User: The target is a bacterial 3'(2'),5-bisphosphonucleoside 3'(2')-phosphohydrolase, an enzyme that removes a phosphate from bisphosphorylated nucleosides; the sequence may be one domain of it. The binder is a nanobody.
Target: MNTYLFDLFHVCLDAGKEIMNVYQQDFEVELKKDNSPLTIADTRAHHVIANGLKKIDSAIPVLSEEGTEISYQERKEWQQFWLVDPLDGTKEFVKKNGEFTVNIALIKGGKYPALGVIYAPPAMDTF
Starting binder: QVQLVESGGGLVQAGDSLRLSCAASGRTSSSYIMGWFRQALGKEREFVAVITSSRGRTYYTDSVKGRFTISRDNAKNTVYLQMNSLKPEDTAVYYCARGDEYGGIFAYSEDEMDYWGQGTQVTVSS
What does the site look like?

Expert: Its core is a strand running from K111 to Y119, beside helix residues L5 and F9, with the chain start (M1, N2) and the loop G98 to F100 at the edges. It is mostly greasy, with exposed backbone. The binder's CDR3 lies along that strand: the backbones of G104, F106 and Y108 bond to those of target A120, I118 and G116. CDR2 reaches the loop and D88. Numbering simply counts along each chain, not by an antibody scheme. Everything here, structures and outcomes alike, is computed; nothing has been measured.

User: Start with V50 in CDR2, near the target's I118. Is the V50R variant worse at binding than the parent?

Expert: Yes, far worse, by prediction, so the parent stays as it is. V50 makes only slight contact with I118, and with arginine the model no longer settles on a reliable placement. A likely reason is that a long, charged side chain suits this greasy neighbor poorly.

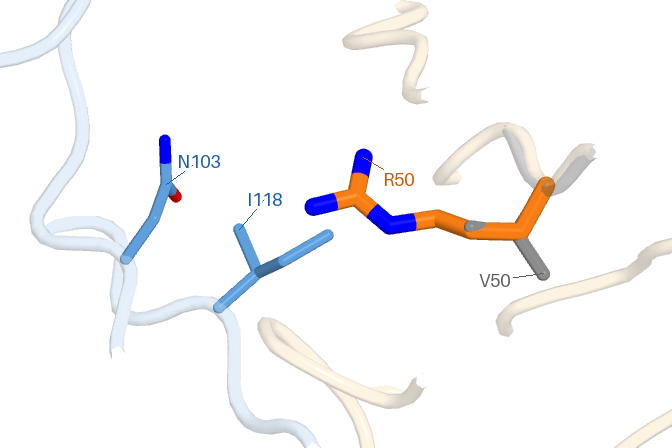
Close-up of V50R laid onto the earlier design's pose, with the old side chain gray, the new one orange and target residues N103 and I118 blue. Each close-up shows one of several predicted models, with close polar atoms joined by dashes; only those that persist from model to model count as bonds in the text.

User: Next, S109 in CDR3. Is the S109Y variant a stronger binder?

Expert: No, it's predicted to be a much weaker one, and the parent is unchanged. S109 hydrogen-bonds to the backbone of target A114 and rests against L115. With tyrosine, no trustworthy interface is modelled. The bulky ring probably asks for more room than there is here.

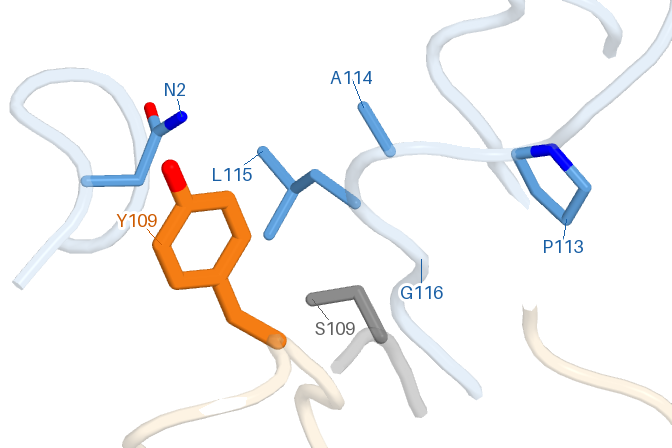
Close-up of S109Y, with target residues N2, P113, A114, L115 and G116.

User: Y102, also in CDR3, sits against the target's F9. Give me a call on Y102L: keep, cut, or indifferent?

Expert: Indifferent; predicted binding is flat, and the mutation is not carried forward. Leucine still touches F9, as tyrosine does. Presumably a greasy side chain is enough here, with no need for a ring or hydroxyl.

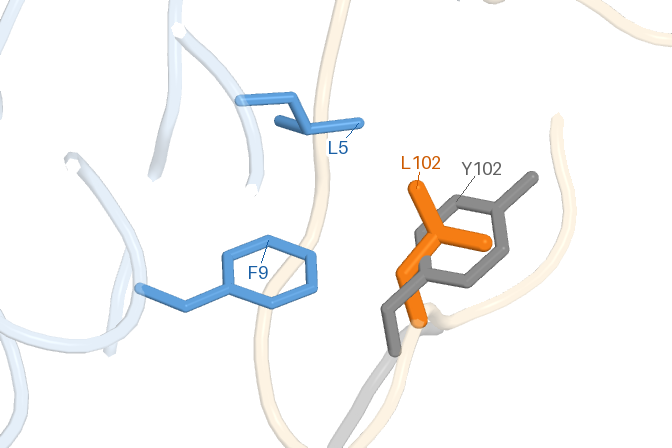
Close-up of Y102L, with target residues L5 and F9.

User: Back to position 109. For my report I need a short answer, if you would be so kind: what is the expected effect of S109L on binding?

Expert: Expected to diminish binding greatly; the parent stands. Serine's contacts with A114 and L115 give way to a model without a dependable pose. Leucine is greasy like its neighbor L115, so size looks like the likelier problem than polarity.

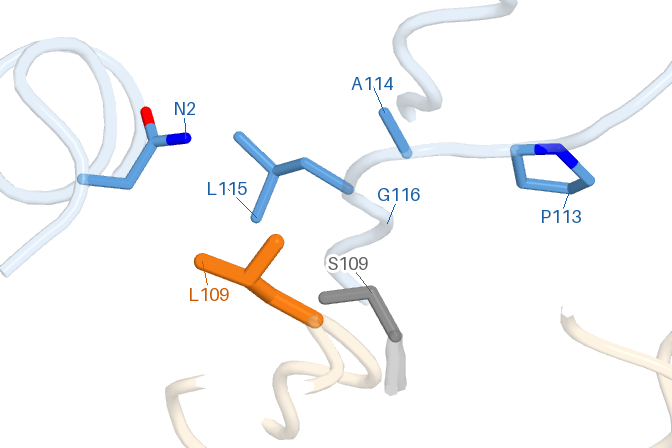
Close-up of S109L, with target residues N2, P113, A114, L115 and G116.

User: R55 in CDR2 hydrogen-bonds to the backbone of the target's G98 and lies against G98 and E99. Is the R55G variant a weaker or stronger partner for the target?

Expert: Apparently neither; the prediction is about level, and the parent keeps R55. Glycine holds no steady contact with the target. Meanwhile the binder's R57 leaves T101 and forms a salt bridge with target E92, which may make up for part of the loss.

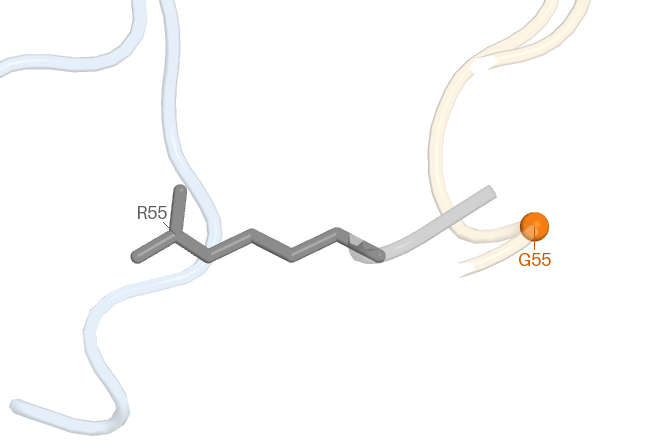
Close-up of R55G, the old binder laid onto the new pose, with no target residue close enough to be drawn.

User: F106 in the middle of CDR3 pairs with the target's I118 through its backbone. Is the F106Y variant worse at binding than the parent?

Expert: No, it's predicted to be better, and it becomes the new parent. The backbone pairing with I118 remains, and the tyrosine side chain now packs on I118 too. Elsewhere, Y59 gains contact with P113 and T61 bonds to the backbone of K111, while R57 loses its salt bridge with D88. The added contacts plausibly outweigh that loss.

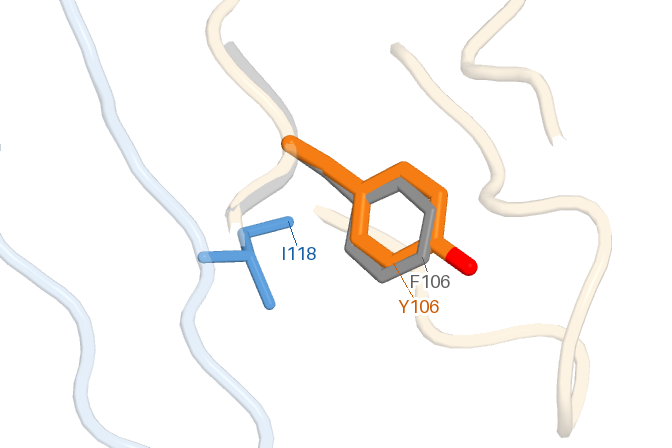
Close-up of F106Y, with target residue I118.

User: Now a pair in CDR3: Y102, against the target's F9, and Y108, which pairs with G116 and covers P113, G116, V117 and I118. Is the Y102I/Y108F variant a stronger binder?

Expert: Yes, stronger, by prediction, and both mutations enter the parent. I102 stays on F9. F108 keeps the backbone pairing and its cover of G116, V117 and I118, though not P113. Losing two hydroxyls perhaps suits so greasy a surface, but the pair was tried together, so neither mutation can claim the gain.

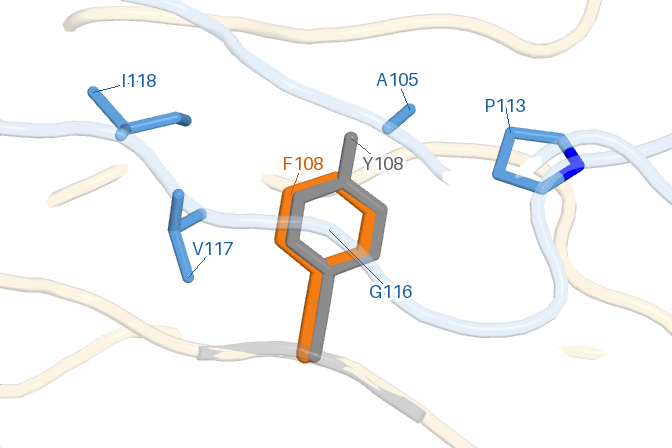
Close-up of Y108F, with target residues A105, P113, G116, V117 and I118.

User: Another pair, at the two CDR3 positions that line the strand. Give me a call on Y106L/F108K: keep, cut, or indifferent?

Expert: Cut; binding is predicted to worsen greatly, and the parent keeps Y106 and F108. In the parent both pair with the strand through their backbones, and F108 also covers G116, V117 and I118. The variant has no convincing modelled interface. Lysine's charge seems a poor match for that greasy patch, although the share owed to Y106L can't be separated.

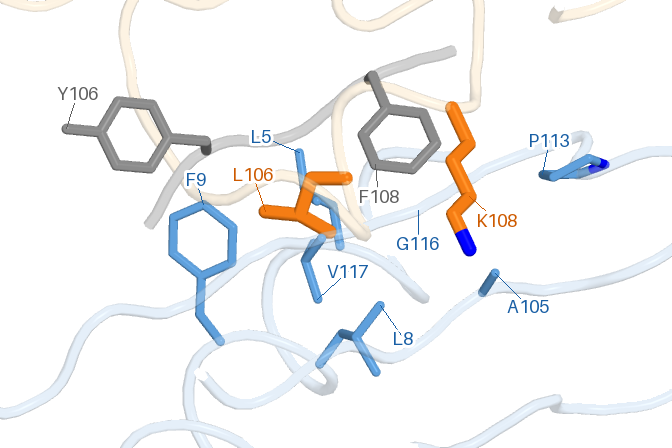
Close-up of Y106L/F108K laid onto the earlier design's pose, with target residues L5, L8, F9, A105, P113, G116 and V117.

User: Position 109 once more, where the parent's serine now touches only the target's L115. For the report again: what is the expected effect of S109G on binding?

Expert: Expected to enhance binding, so G109 joins the parent. Glycine itself has only slight contact with A114, while the binder's E112 now packs on L115. Together with the tyrosine and leucine results, this suggests the spot favors a very small residue.

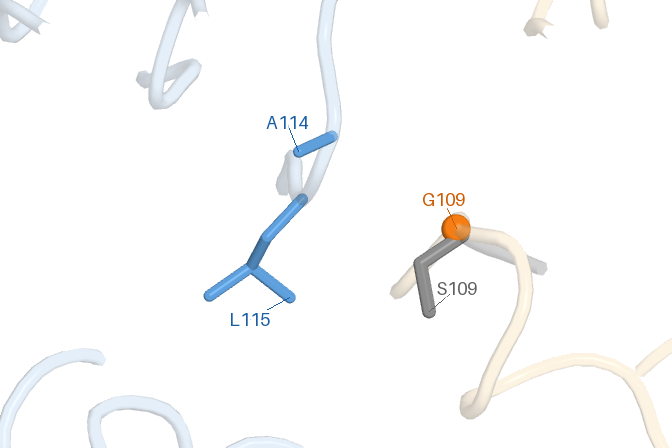
Close-up of S109G, with target residues A114 and L115.

User: Next a CDR2 and CDR3 pair: R57, which sits on the target's T101, and Y106. Is the R57W/Y106L variant a weaker or stronger partner for the target?

Expert: Weaker, it appears, and by a wide margin in the predictions; the parent stays. W57 moves onto N103 and I118, and L106 keeps its backbone pairing with I118. But E44 and E46 lose their contacts with target Y112, and R55 loses E99. Tryptophan's bulk may disturb the fit, though the two mutations can't be told apart.

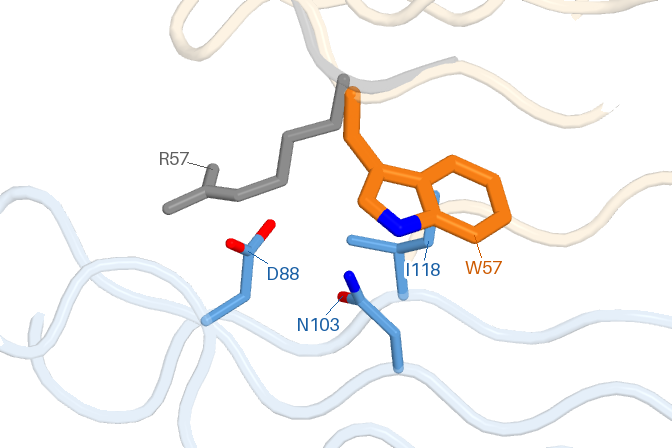
Close-up of R57W, the old binder laid onto the new pose, with target residues D88, N103 and I118.

User: And F108 by itself: is the F108I variant worse at binding than the parent?

Expert: Yes, far worse, by prediction, and F108 stays. The parent's phenylalanine covers G116, V117 and I118; with isoleucine the model finds no reliable pose. Isoleucine is greasy as well, so the likely lack is the broad, flat ring.

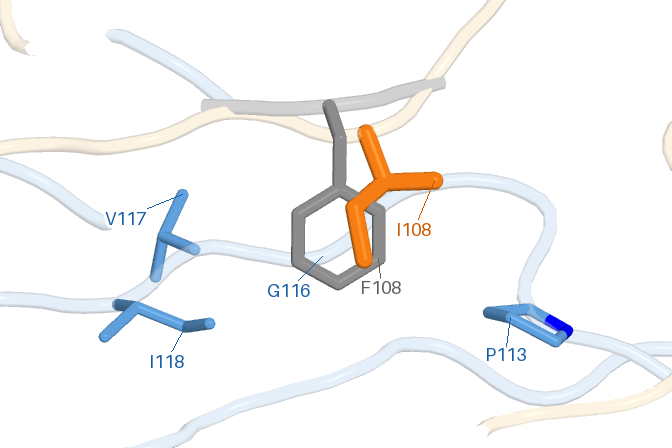
Close-up of F108I, with target residues P113, G116, V117 and I118.

User: D111, near the end of CDR3, touches the target's M1. Is the D111Q variant a stronger binder?

Expert: No, it's predicted to bind about as well, and the parent keeps D111. Glutamine makes the same contact with M1, so the negative charge seems to matter little here.

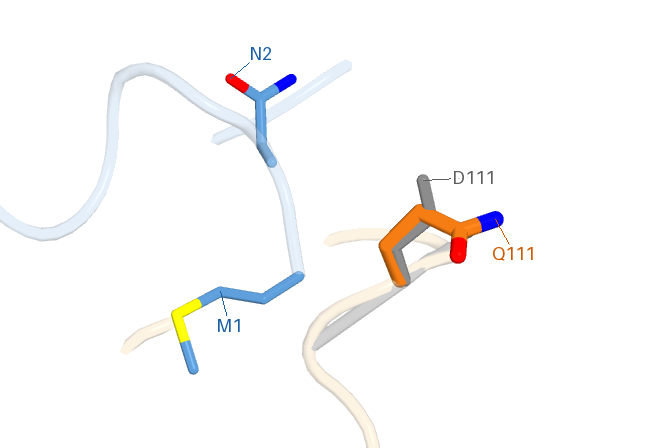
Close-up of D111Q, with target residues M1 and N2.

User: Its neighbor E112 bonds to the backbone of the target's N2 and packs on L5 and L115. Give me a call on E112D: keep, cut, or indifferent?

Expert: Cut; predicted binding worsens, and E112 stays. Aspartate keeps the bond to N2's backbone and adds one to its side chain, but it gives up L5 and L115. Being shorter, it probably can't serve both the polar and the greasy contacts.

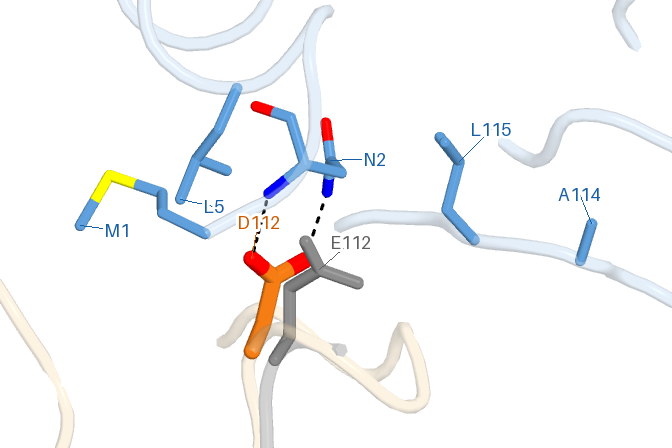
Close-up of E112D, with target residues M1, N2, L5, A114 and L115.

User: Two in CDR2: T52, on the target's I118, and R57, on T101. For the report: what is the expected effect of T52E/R57F on binding?

Expert: Expected to have no real effect, so neither is carried forward. E52 loses I118, while F57 spreads over E99, F100, T101 and A120. The backbone pairing between G104 and target A120 also disappears. Gains and losses may cancel, but the pair hides what each mutation does.

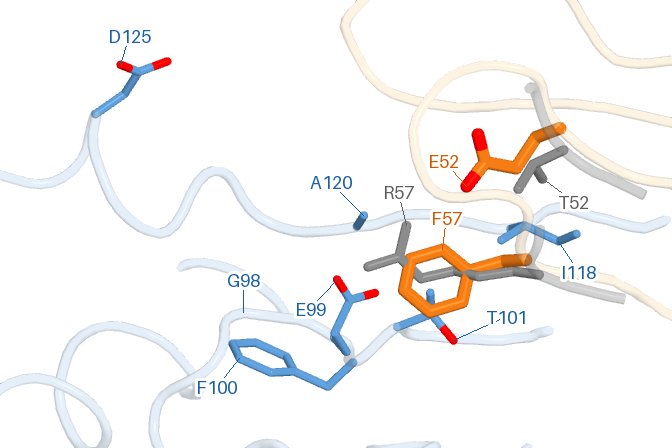
Close-up of T52E/R57F, with target residues G98, E99, F100, T101, I118, A120 and D125.

User: M34 in CDR1 has no steady contact with the target, and R55 rests on E99. Is the M34S/R55G variant a weaker or stronger partner?

Expert: Apparently neither, by prediction, and the parent is unchanged. S34 touches nothing on the target, and G55 gives up E99. That agrees with the earlier R55G result: the arginine's contact seems to add little.

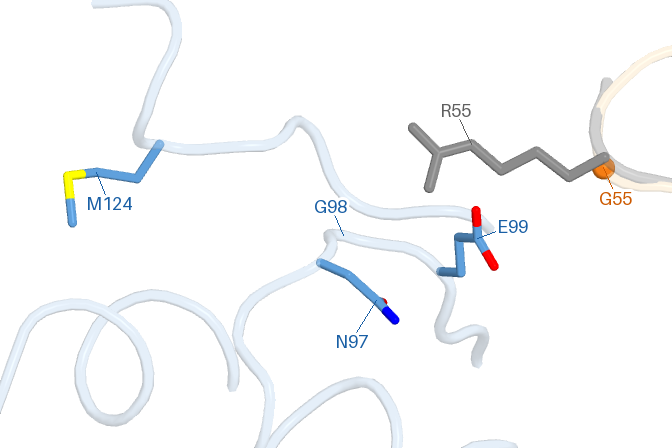
Close-up of R55G from the M34S/R55G variant, with target residues N97, G98, E99 and M124.

User: A107 in CDR3 sits against the target's F9. Is the A107G variant worse at binding than the parent?

Expert: Yes, far worse, by prediction, so A107 stays. Glycine leaves F9 for a slight contact with G116 and V117. I102 also comes off F9, and E112 loses its bond to N2's backbone. R57 regains its salt bridge with D88, evidently without making up the difference. Alanine's small greasy side chain seems to matter here.

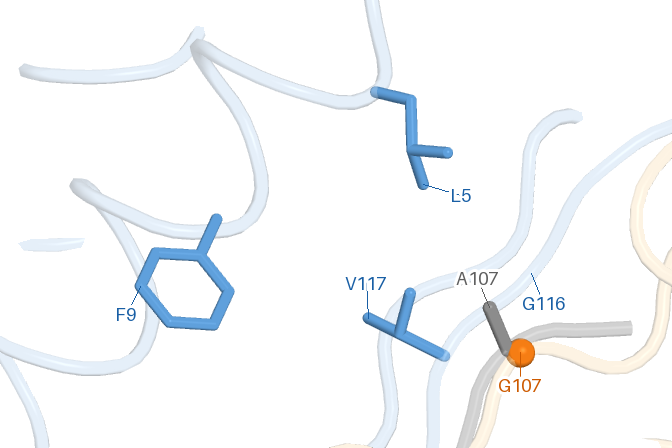
Close-up of A107G, with target residues L5, F9, G116 and V117.

User: Which design comes out on top?

Expert: The parent carrying Y102I, F106Y, Y108F and S109G, all in CDR3. It is predicted to bind far better than the start, with a confidently modelled interface.
Final binder: QVQLVESGGGLVQAGDSLRLSCAASGRTSSSYIMGWFRQALGKEREFVAVITSSRGRTYYTDSVKGRFTISRDNAKNTVYLQMNSLKPEDTAVYYCARGDEIGGIYAFGEDEMDYWGQGTQVTVSS

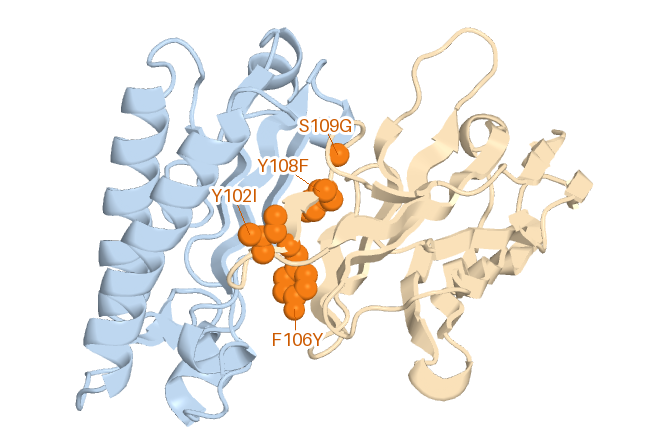
The whole final complex, with the target pale blue, the binder pale orange and the side chains that differ from the start shown as orange spheres.

User: So what does this target want from a binder?

Expert: The predictions favor a CDR3 that pairs with the strand through its backbone at 104, 106 and 108 and fills the greasy surface with well-sized side chains. Position 108 wants an aromatic ring: phenylalanine serves well, isoleucine alone fails, and lysine fails alongside Y106L. At 106, tyrosine improves on phenylalanine; leucine appears only in failing pairs, so its own effect is unproven. Position 102 needs something greasy against F9, and 107 wants alanine rather than glycine.

Position 109 should be tiny, since glycine beats serine while tyrosine and leucine fail badly. Position 112 favors glutamate, long enough to reach N2 and still lie on L5 and L115. Avoid arginine at 50.

Other places are tolerant: R55 can become glycine and D111 glutamine at little predicted cost. Position 57 is less clear, as its mutations were tried only in pairs. One untested opening is the binder's K43, which sits near the target's K111, where like charges should repel; a neutral or acidic residue there is a reasonable idea, not a result.